Researcher: A glycine, bare of any side chain, sits between a phenylalanine and a valine on one strand of our target, a FecR domain-containing protein from Pseudomonadota.

Target: MRAMAAAAVLAMLVAWPEAWLRLQADHRSSHVVQNVTLPDGSRAVLDADSAIAVRFDAHAREVELLRGRVWFEVSPDAQRRFGVRA

Starting nanobody: QVKLQQSGGGLVQPGGSLRLSCAASESVFRILLMGWYRQAPGNQRELVATINSGGTINYADSVKGRFTISRDNAKNTVYLQMNNLEPGDTAVYYCNLLEIDDSGWLYYYWGQGTQVTVSS

Co-folded model of the target and the binder:
């Protein structure tokens, strides 16, 4: 029963990609470029119609590009790599 | 996780030379770019030099003709030879490395930085 319930929840989230994006995005832009300062002091410049999720912890600084295009100016940190995935 | 180990900084008189080294602690799945950045107190970090996987090199205009980037592919090490140093070259120098791993993540790694001071 748990496996069936988890599969149904996952399927619904996949079927509503815009709702999933809004639940997952930490920063979203509309039709204008948006400048964002990340928790480590890095700068992100979101192009129009873009969205990112930010997941920083003690081991890594990870940003997932959910939609659009983003430019980063990454702050140096020898202890935590900075990762991006689209 | 890859770590970048930097060496070679220090204090030098104007006109002097230093060589910086930056070694990756282990083999990297696919290196796309290695490079050097610097940051002086109160300033934004600026690009100094990069070398990509195909051997293409770019320099900041302020260092062209004085600095040389090179790479030892067997050791995953990048070097910066700095000649004819000027007081304006005083900064903390950071190496970095861009990889793409086998799961499709693009990761930037940074060294701890090394101080270069050009003063009489």
């Amino acid at each position: 029963m748990r496996a069936m319930a988890a599969a149904a929840v996952l399927a619904m989230l996949v079927a509503w990609p815009e709702a999933w994006l809004r639940l997952q995005a930490d920063h979203r832009s509309s039709h204008v470029v948006q400048n964002v300062t990340l928790p480590d002091g890095s700068r992100a410049v979101l192009d129009a119609d873009s969205a990112i999720a930010v997941r920083f912890d003690a081991h890594a600084r990870e940003v997932e590009l959910l939609r659009g295009r983003v430019w980063f100016e990454v702050s140096p940190d020898a202890q935590r790599r900075f990762g991006v995935r689209a | 996780q890859v770590k970048l180990q930097q060496s070679g900084g220090g204090l030098v008189q104007p006109g002097g030379s230093l060589r910086l080294s930056c070694a990756a602690s282990e083999s990297v799945f696919r290196i796309l770019l290695m490079g050097w950045y610097r940051q002086a107190p109160g300033n934004q970090r600026e690009l100094v030099a990069t070398i990509n996987s195909g051997g293409t090199i770019n320099y900041a205009d302020s260092v062209k003709g004085r600095f040389t980037i090179s790479r030892d592919n067997a050791k995953n090490t990048v070097y910066l030879q700095m000649n004819n140093l000027e007081p304006g070259d005083t900064a903390v120098y950071y190496c970095n490395l861009l990889e793409i791993d086998d799961s499709g993540w693009l990761y930037y790694y940074w060294g701890q930085g090394t101080q270069v001071t050009v003063s009489s």

How do they meet?

Modeller: Every structure and binding effect here is predicted, not measured. Numbering is sequential along each chain, with no antibody scheme. The binder's CDR3 loop, including positions 103 to 109, runs along that strand. Its Leu106 and Tyr108 form backbone hydrogen bonds with target Val84 and Phe82, while its Trp105 and Tyr107 lie over the glycine, Gly83.

Researcher: What does Ser103→Asp/Tyr107→Trp do in the binder?

Modeller: Computed binding goes up, making this the incumbent. Trp107 gives up tyrosine's hydrogen bond to target Glu62 but adds Phe82 to its packing against Glu62, Arg81 and Gly83. A broad ring plausibly suits the space over glycine, though Asp103, now grazing target Arg85, may contribute.

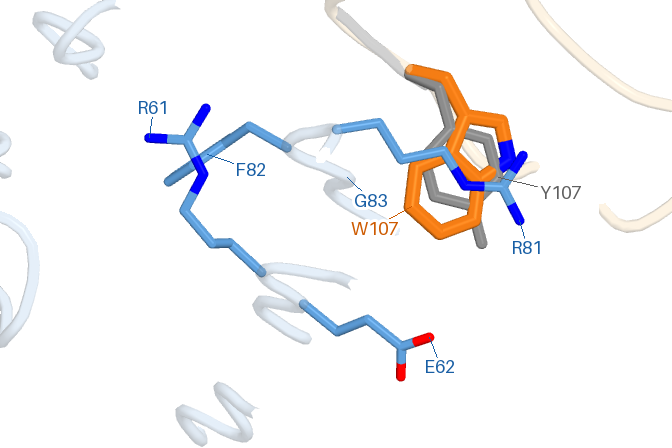
Tyr107→Trp near target Glu62, Arg81, Phe82 and Gly83, with the old side chain gray, the new orange and the target blue. Each close-up shows one of several predicted models, with close polar atoms joined by dashes; the discussion ignores those that don't recur across predictions.

Researcher: And Ile57→Lys/Tyr108→Val?

Modeller: The pair is predicted to be helpful and is carried forward. Position 57, in CDR2, makes no lasting contact either way. Val108 keeps the backbone bond to target Phe82 but loses tyrosine's packing there. Valine favors strands, which might help, but the contacts don't explain the gain.

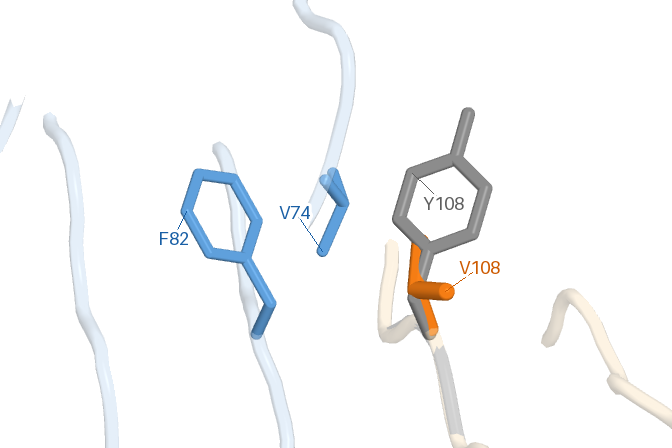
Tyr108→Val beside target Val74 and Phe82.

Researcher: How does Asp103→Lys/Trp107→Asp fare?

Modeller: Computed binding goes down sharply. The binder docks differently, with Asp107 salt-bridging target Arg69 and Lys103 making a backbone hydrogen bond to target Trp71. At the original site, aspartate would probably cover little and repel Glu62.

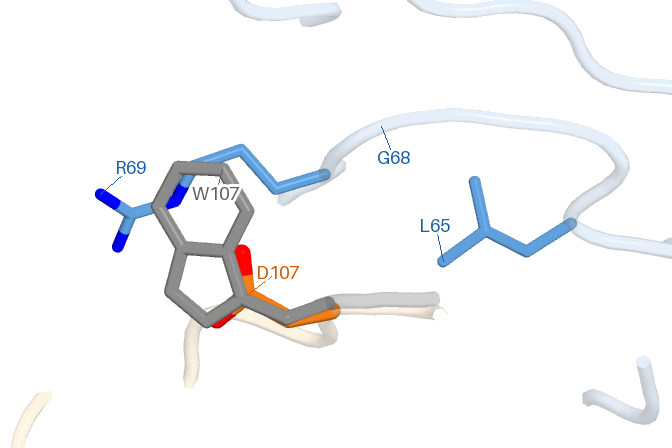
Trp107→Asp near target Leu65, Gly68 and Arg69, with the old binder laid onto the variant's pose.

Researcher: What about Trp105→Tyr/Val108→Thr?

Modeller: It is predicted to be very harmful, and no reliable binding arrangement emerges. Trp105 spans target Glu62, Gly83, Val84 and Arg85, perhaps too much for a smaller ring, but the more polar Thr108 could share the blame.

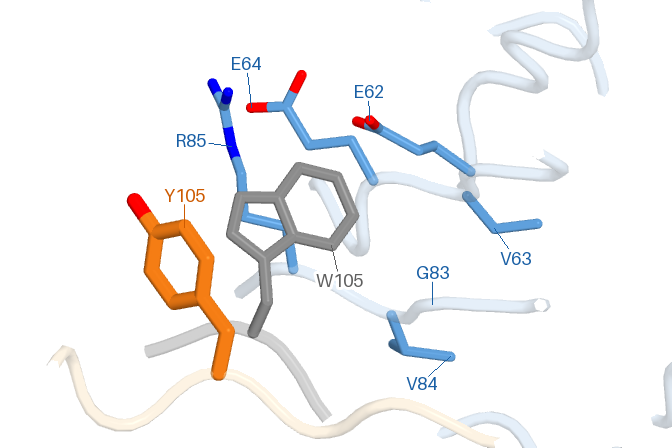
Trp105→Tyr beside target Glu62, Gly83, Val84 and Arg85.

Researcher: Suppose the incumbent takes Asp103→Ser/Tyr109→Met?

Modeller: Down goes computed binding. Met109 still rests against target Arg81 but lacks tyrosine's hydrogen bond to it. That seems the likelier cause, since serine and aspartate at 103 both only brush Arg85.

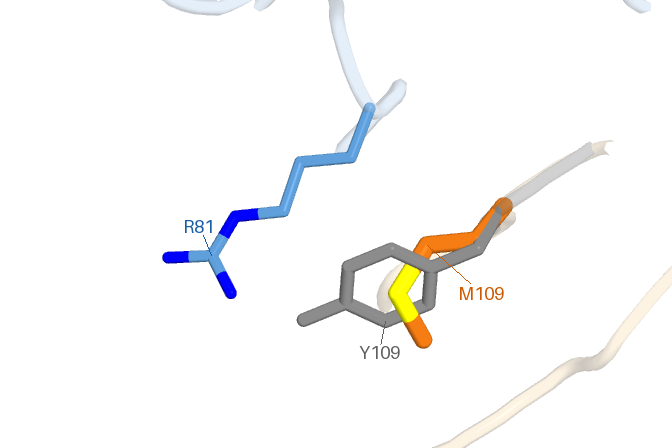
Tyr109→Met beside target Arg81.

Researcher: What comes of Trp105→Val/Trp107→Asn?

Modeller: Computed binding goes down steeply, and the binder cannot be placed with confidence. Both large rings over target Gly83 are gone, and these short side chains presumably cannot cover the same surface.

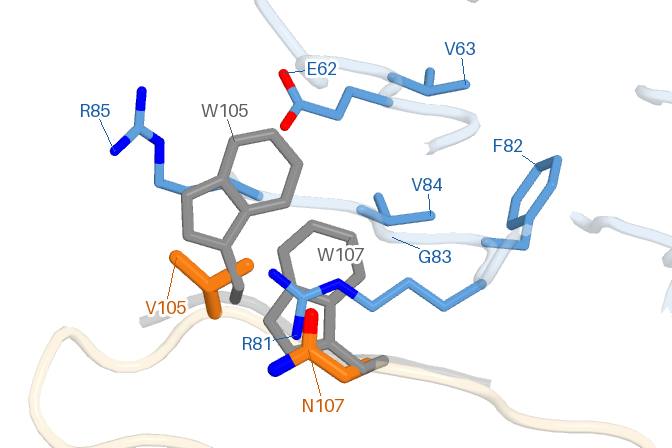
Trp105→Val/Trp107→Asn near target Glu62, Gly83 and Arg85, with the variant laid onto the incumbent's pose.

Researcher: And Asp103→Tyr/Leu106→Met?

Modeller: This trial is predicted to be harmless but no advance, so the incumbent stays. Tyr103 skims target Arg85 as aspartate does, and Met106 retains the bond to Val84, which needs only backbone atoms.

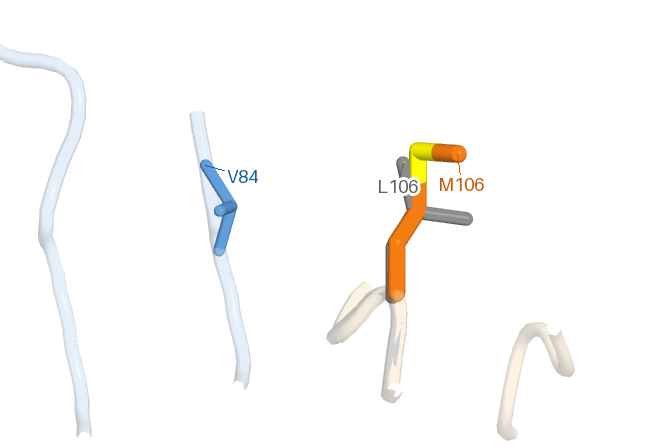
Leu106→Met beside target Val84.

Researcher: How about Gly54→Asp/Leu106→Trp?

Modeller: Computed binding goes up, and this becomes the incumbent. Position 54, in CDR2, stays clear of the target, and Trp106 makes the same backbone bond to Val84 as leucine. Those contacts don't reveal why, or which substitution matters.

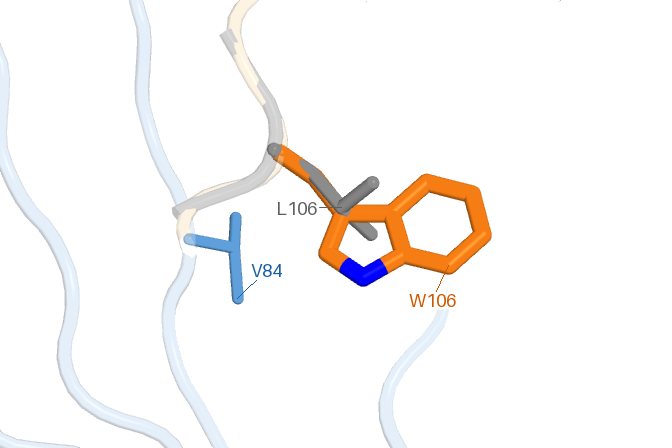
Leu106→Trp beside target Val84.

Researcher: What does Gly104→Asn/Trp107→Tyr give?

Modeller: The pair is predicted to be very harmful. Tyr107 hydrogen-bonds to target Glu62 and Arg81, and binder Asp103 gains a salt bridge to Arg85, but position 107 stops packing against Phe82 and Glu62. Coverage may outweigh polar bonds here. Asn104 grazes Val84 and Arg85 as glycine does, though it could strain the loop.

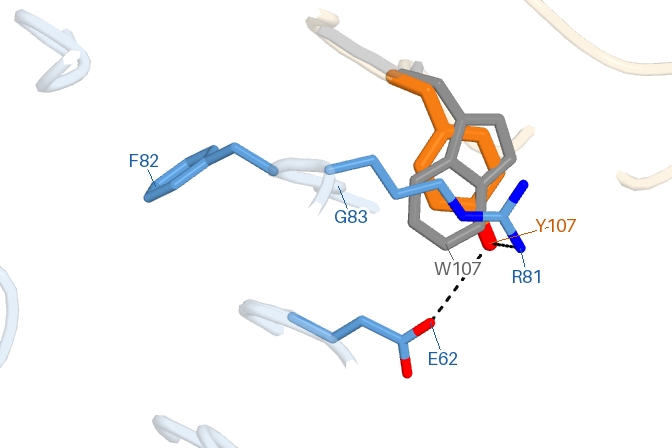
Trp107→Tyr near target Glu62, Arg81, Phe82 and Gly83, with the old binder laid onto the variant's pose.

Researcher: And Trp107→Tyr/Val108→Phe?

Modeller: Computed binding goes down a long way. Tyr107 again trades Phe82 packing for a hydrogen bond to Glu62. In the incumbent, Val108 now touches target Val74; Phe108 leans on Phe82 instead. Binder Trp105 gains target Val63, but framework Trp110 loses target Ser75, suggesting a shifted fit.

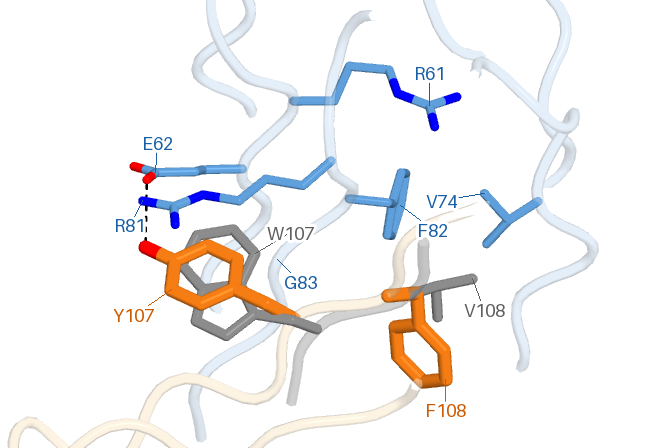
Trp107→Tyr/Val108→Phe among target Glu62, Val74, Arg81 and Phe82.

Researcher: What happens with Val108→Ile/Tyr109→Phe?

Modeller: That is predicted to be harmful. Ile108 preserves valine's contacts, while Phe109 packs against target Arg81 without a hydroxyl to bond to it. As with methionine, the missing hydrogen bond is the likely cost.

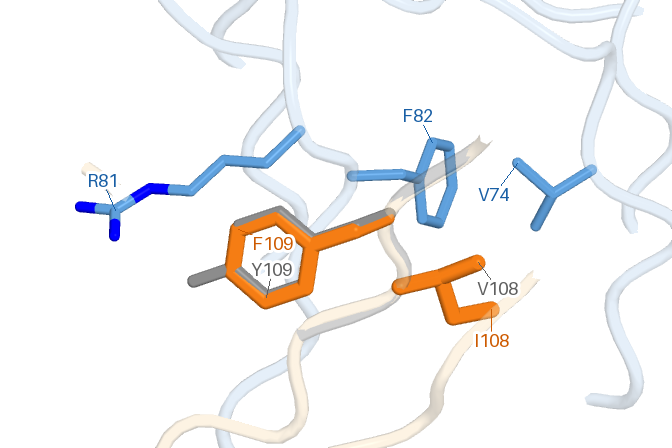
Val108→Ile/Tyr109→Phe beside target Val74, Arg81 and Phe82.

Researcher: And with Trp105→Tyr/Tyr109→Arg?

Modeller: Computed binding goes down heavily. The binder relocates, putting Tyr105 against target Arg69, Val70 and Trp71 and leaving Arg109 without a stable partner. A smaller ring at 105 and a positive charge facing Arg81 could both disfavor the original site.

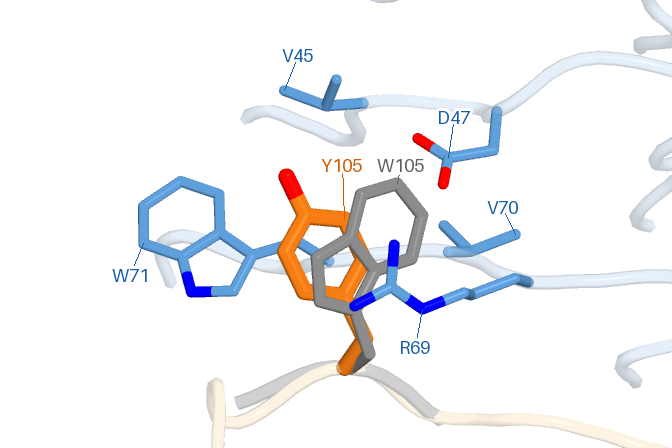
Trp105→Tyr near target Arg69, Val70 and Trp71, with the old binder laid onto the variant's pose.

Researcher: How does Trp107→Tyr/Val108→Gly compare?

Modeller: It is predicted to be severely harmful. Tyr107 bonds to Glu62 but misses Phe82, and Gly108 keeps its backbone bond but cannot reach Val74. Binder framework residues Arg45, Tyr94 and Trp110 lose contacts with target Val74, Pro76 and Ser75, respectively, so valine may help seat that loop.

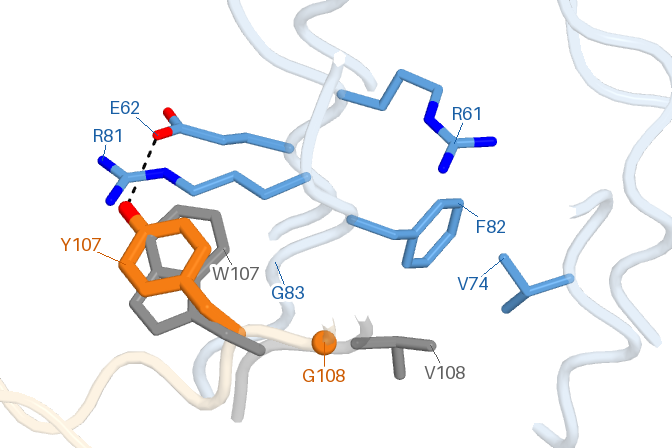
Trp107→Tyr/Val108→Gly among target Glu62, Val74, Arg81 and Phe82.

Researcher: What of Asp103→Asn/Trp107→Asp?

Modeller: Computed binding goes down sharply. The binder again shifts, with Asp107 salt-bridging target Arg69 and Asn103 brushing target Trp71. Seeing this with both lysine and asparagine at 103 points toward Asp107 as the cause.

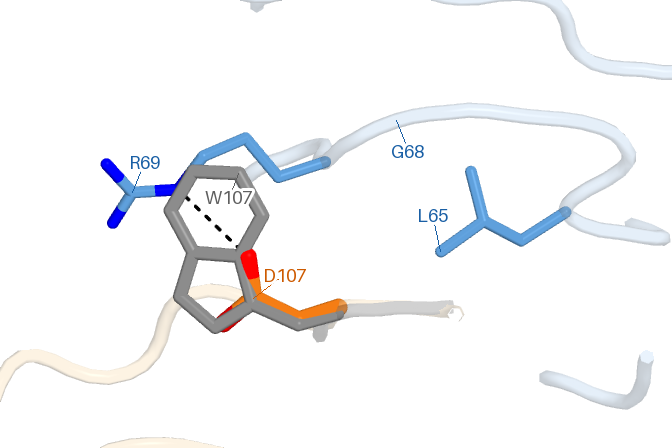
Trp107→Asp near target Leu65, Gly68 and Arg69, with the old binder laid onto the variant's pose.

Researcher: And Trp105→Glu/Trp106→Gln?

Modeller: Together they are predicted to be very harmful, leaving no trustworthy placement. Position 106 has accepted three different nonpolar side chains, so I suspect Glu105, which replaces a broad ring with an acid near target Glu62. Gln106 isn't cleared, though.

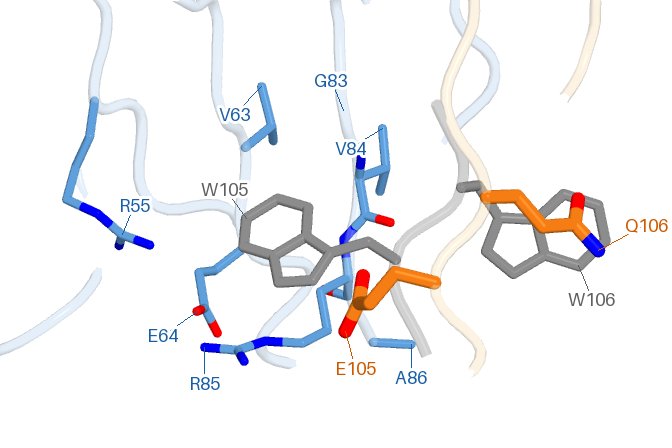
Trp105→Glu/Trp106→Gln near target Gly83, Val84 and Arg85, with the variant laid onto the incumbent's pose.

Researcher: What does Trp107→Tyr/Val108→Glu do?

Modeller: Computed binding goes down greatly. Glu108 keeps valine's contacts but puts a charge against nonpolar Val74, and binder Trp110 loses Ser75. Tyr107 bonds to Glu62 and Arg81 while losing packing on Glu62 and Phe82. Tyrosine's return to 107 accompanies a large drop every time, though never as the sole substitution.

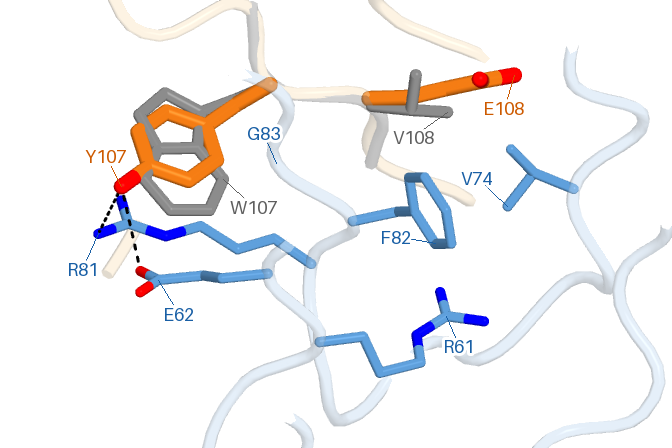
Trp107→Tyr/Val108→Glu among target Glu62, Val74, Arg81 and Phe82.

Researcher: Which design comes out best?

Modeller: The one carrying Gly54→Asp/Ile57→Lys/Ser103→Asp/Leu106→Trp/Tyr107→Trp/Tyr108→Val. Its computed binding is far above the start's, with moderate confidence in the interface.

Final nanobody: QVKLQQSGGGLVQPGGSLRLSCAASESVFRILLMGWYRQAPGNQRELVATINSDGTKNYADSVKGRFTISRDNAKNTVYLQMNNLEPGDTAVYYCNLLEIDDDGWWWVYWGQGTQVTVSS

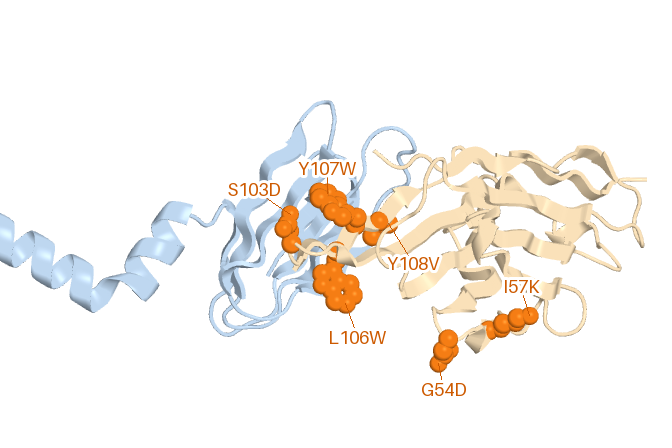
The final complex, with the target pale blue, the binder pale orange and side chains differing from the start as orange spheres.

Researcher: So what does this target want?

Modeller: The predictions favor a CDR3 that pairs its backbone with target Phe82 and Val84 and lays tryptophans from 105 and 107 over Gly83 and Glu62. They favor a compact nonpolar residue such as valine at 108, toward Val74, and tyrosine at 109, bonding to Arg81, while the framework holds the loop around target Pro76. Positions 103 and 106 look more permissive, and the CDR2 changes remain unexplained.

Substitutions come in pairs throughout, so each preference is an inference. Still, the predictions argue against smaller or acidic residues at 105 and 107, losing the hydroxyl at 109, and trading broad packing for extra polar bonds.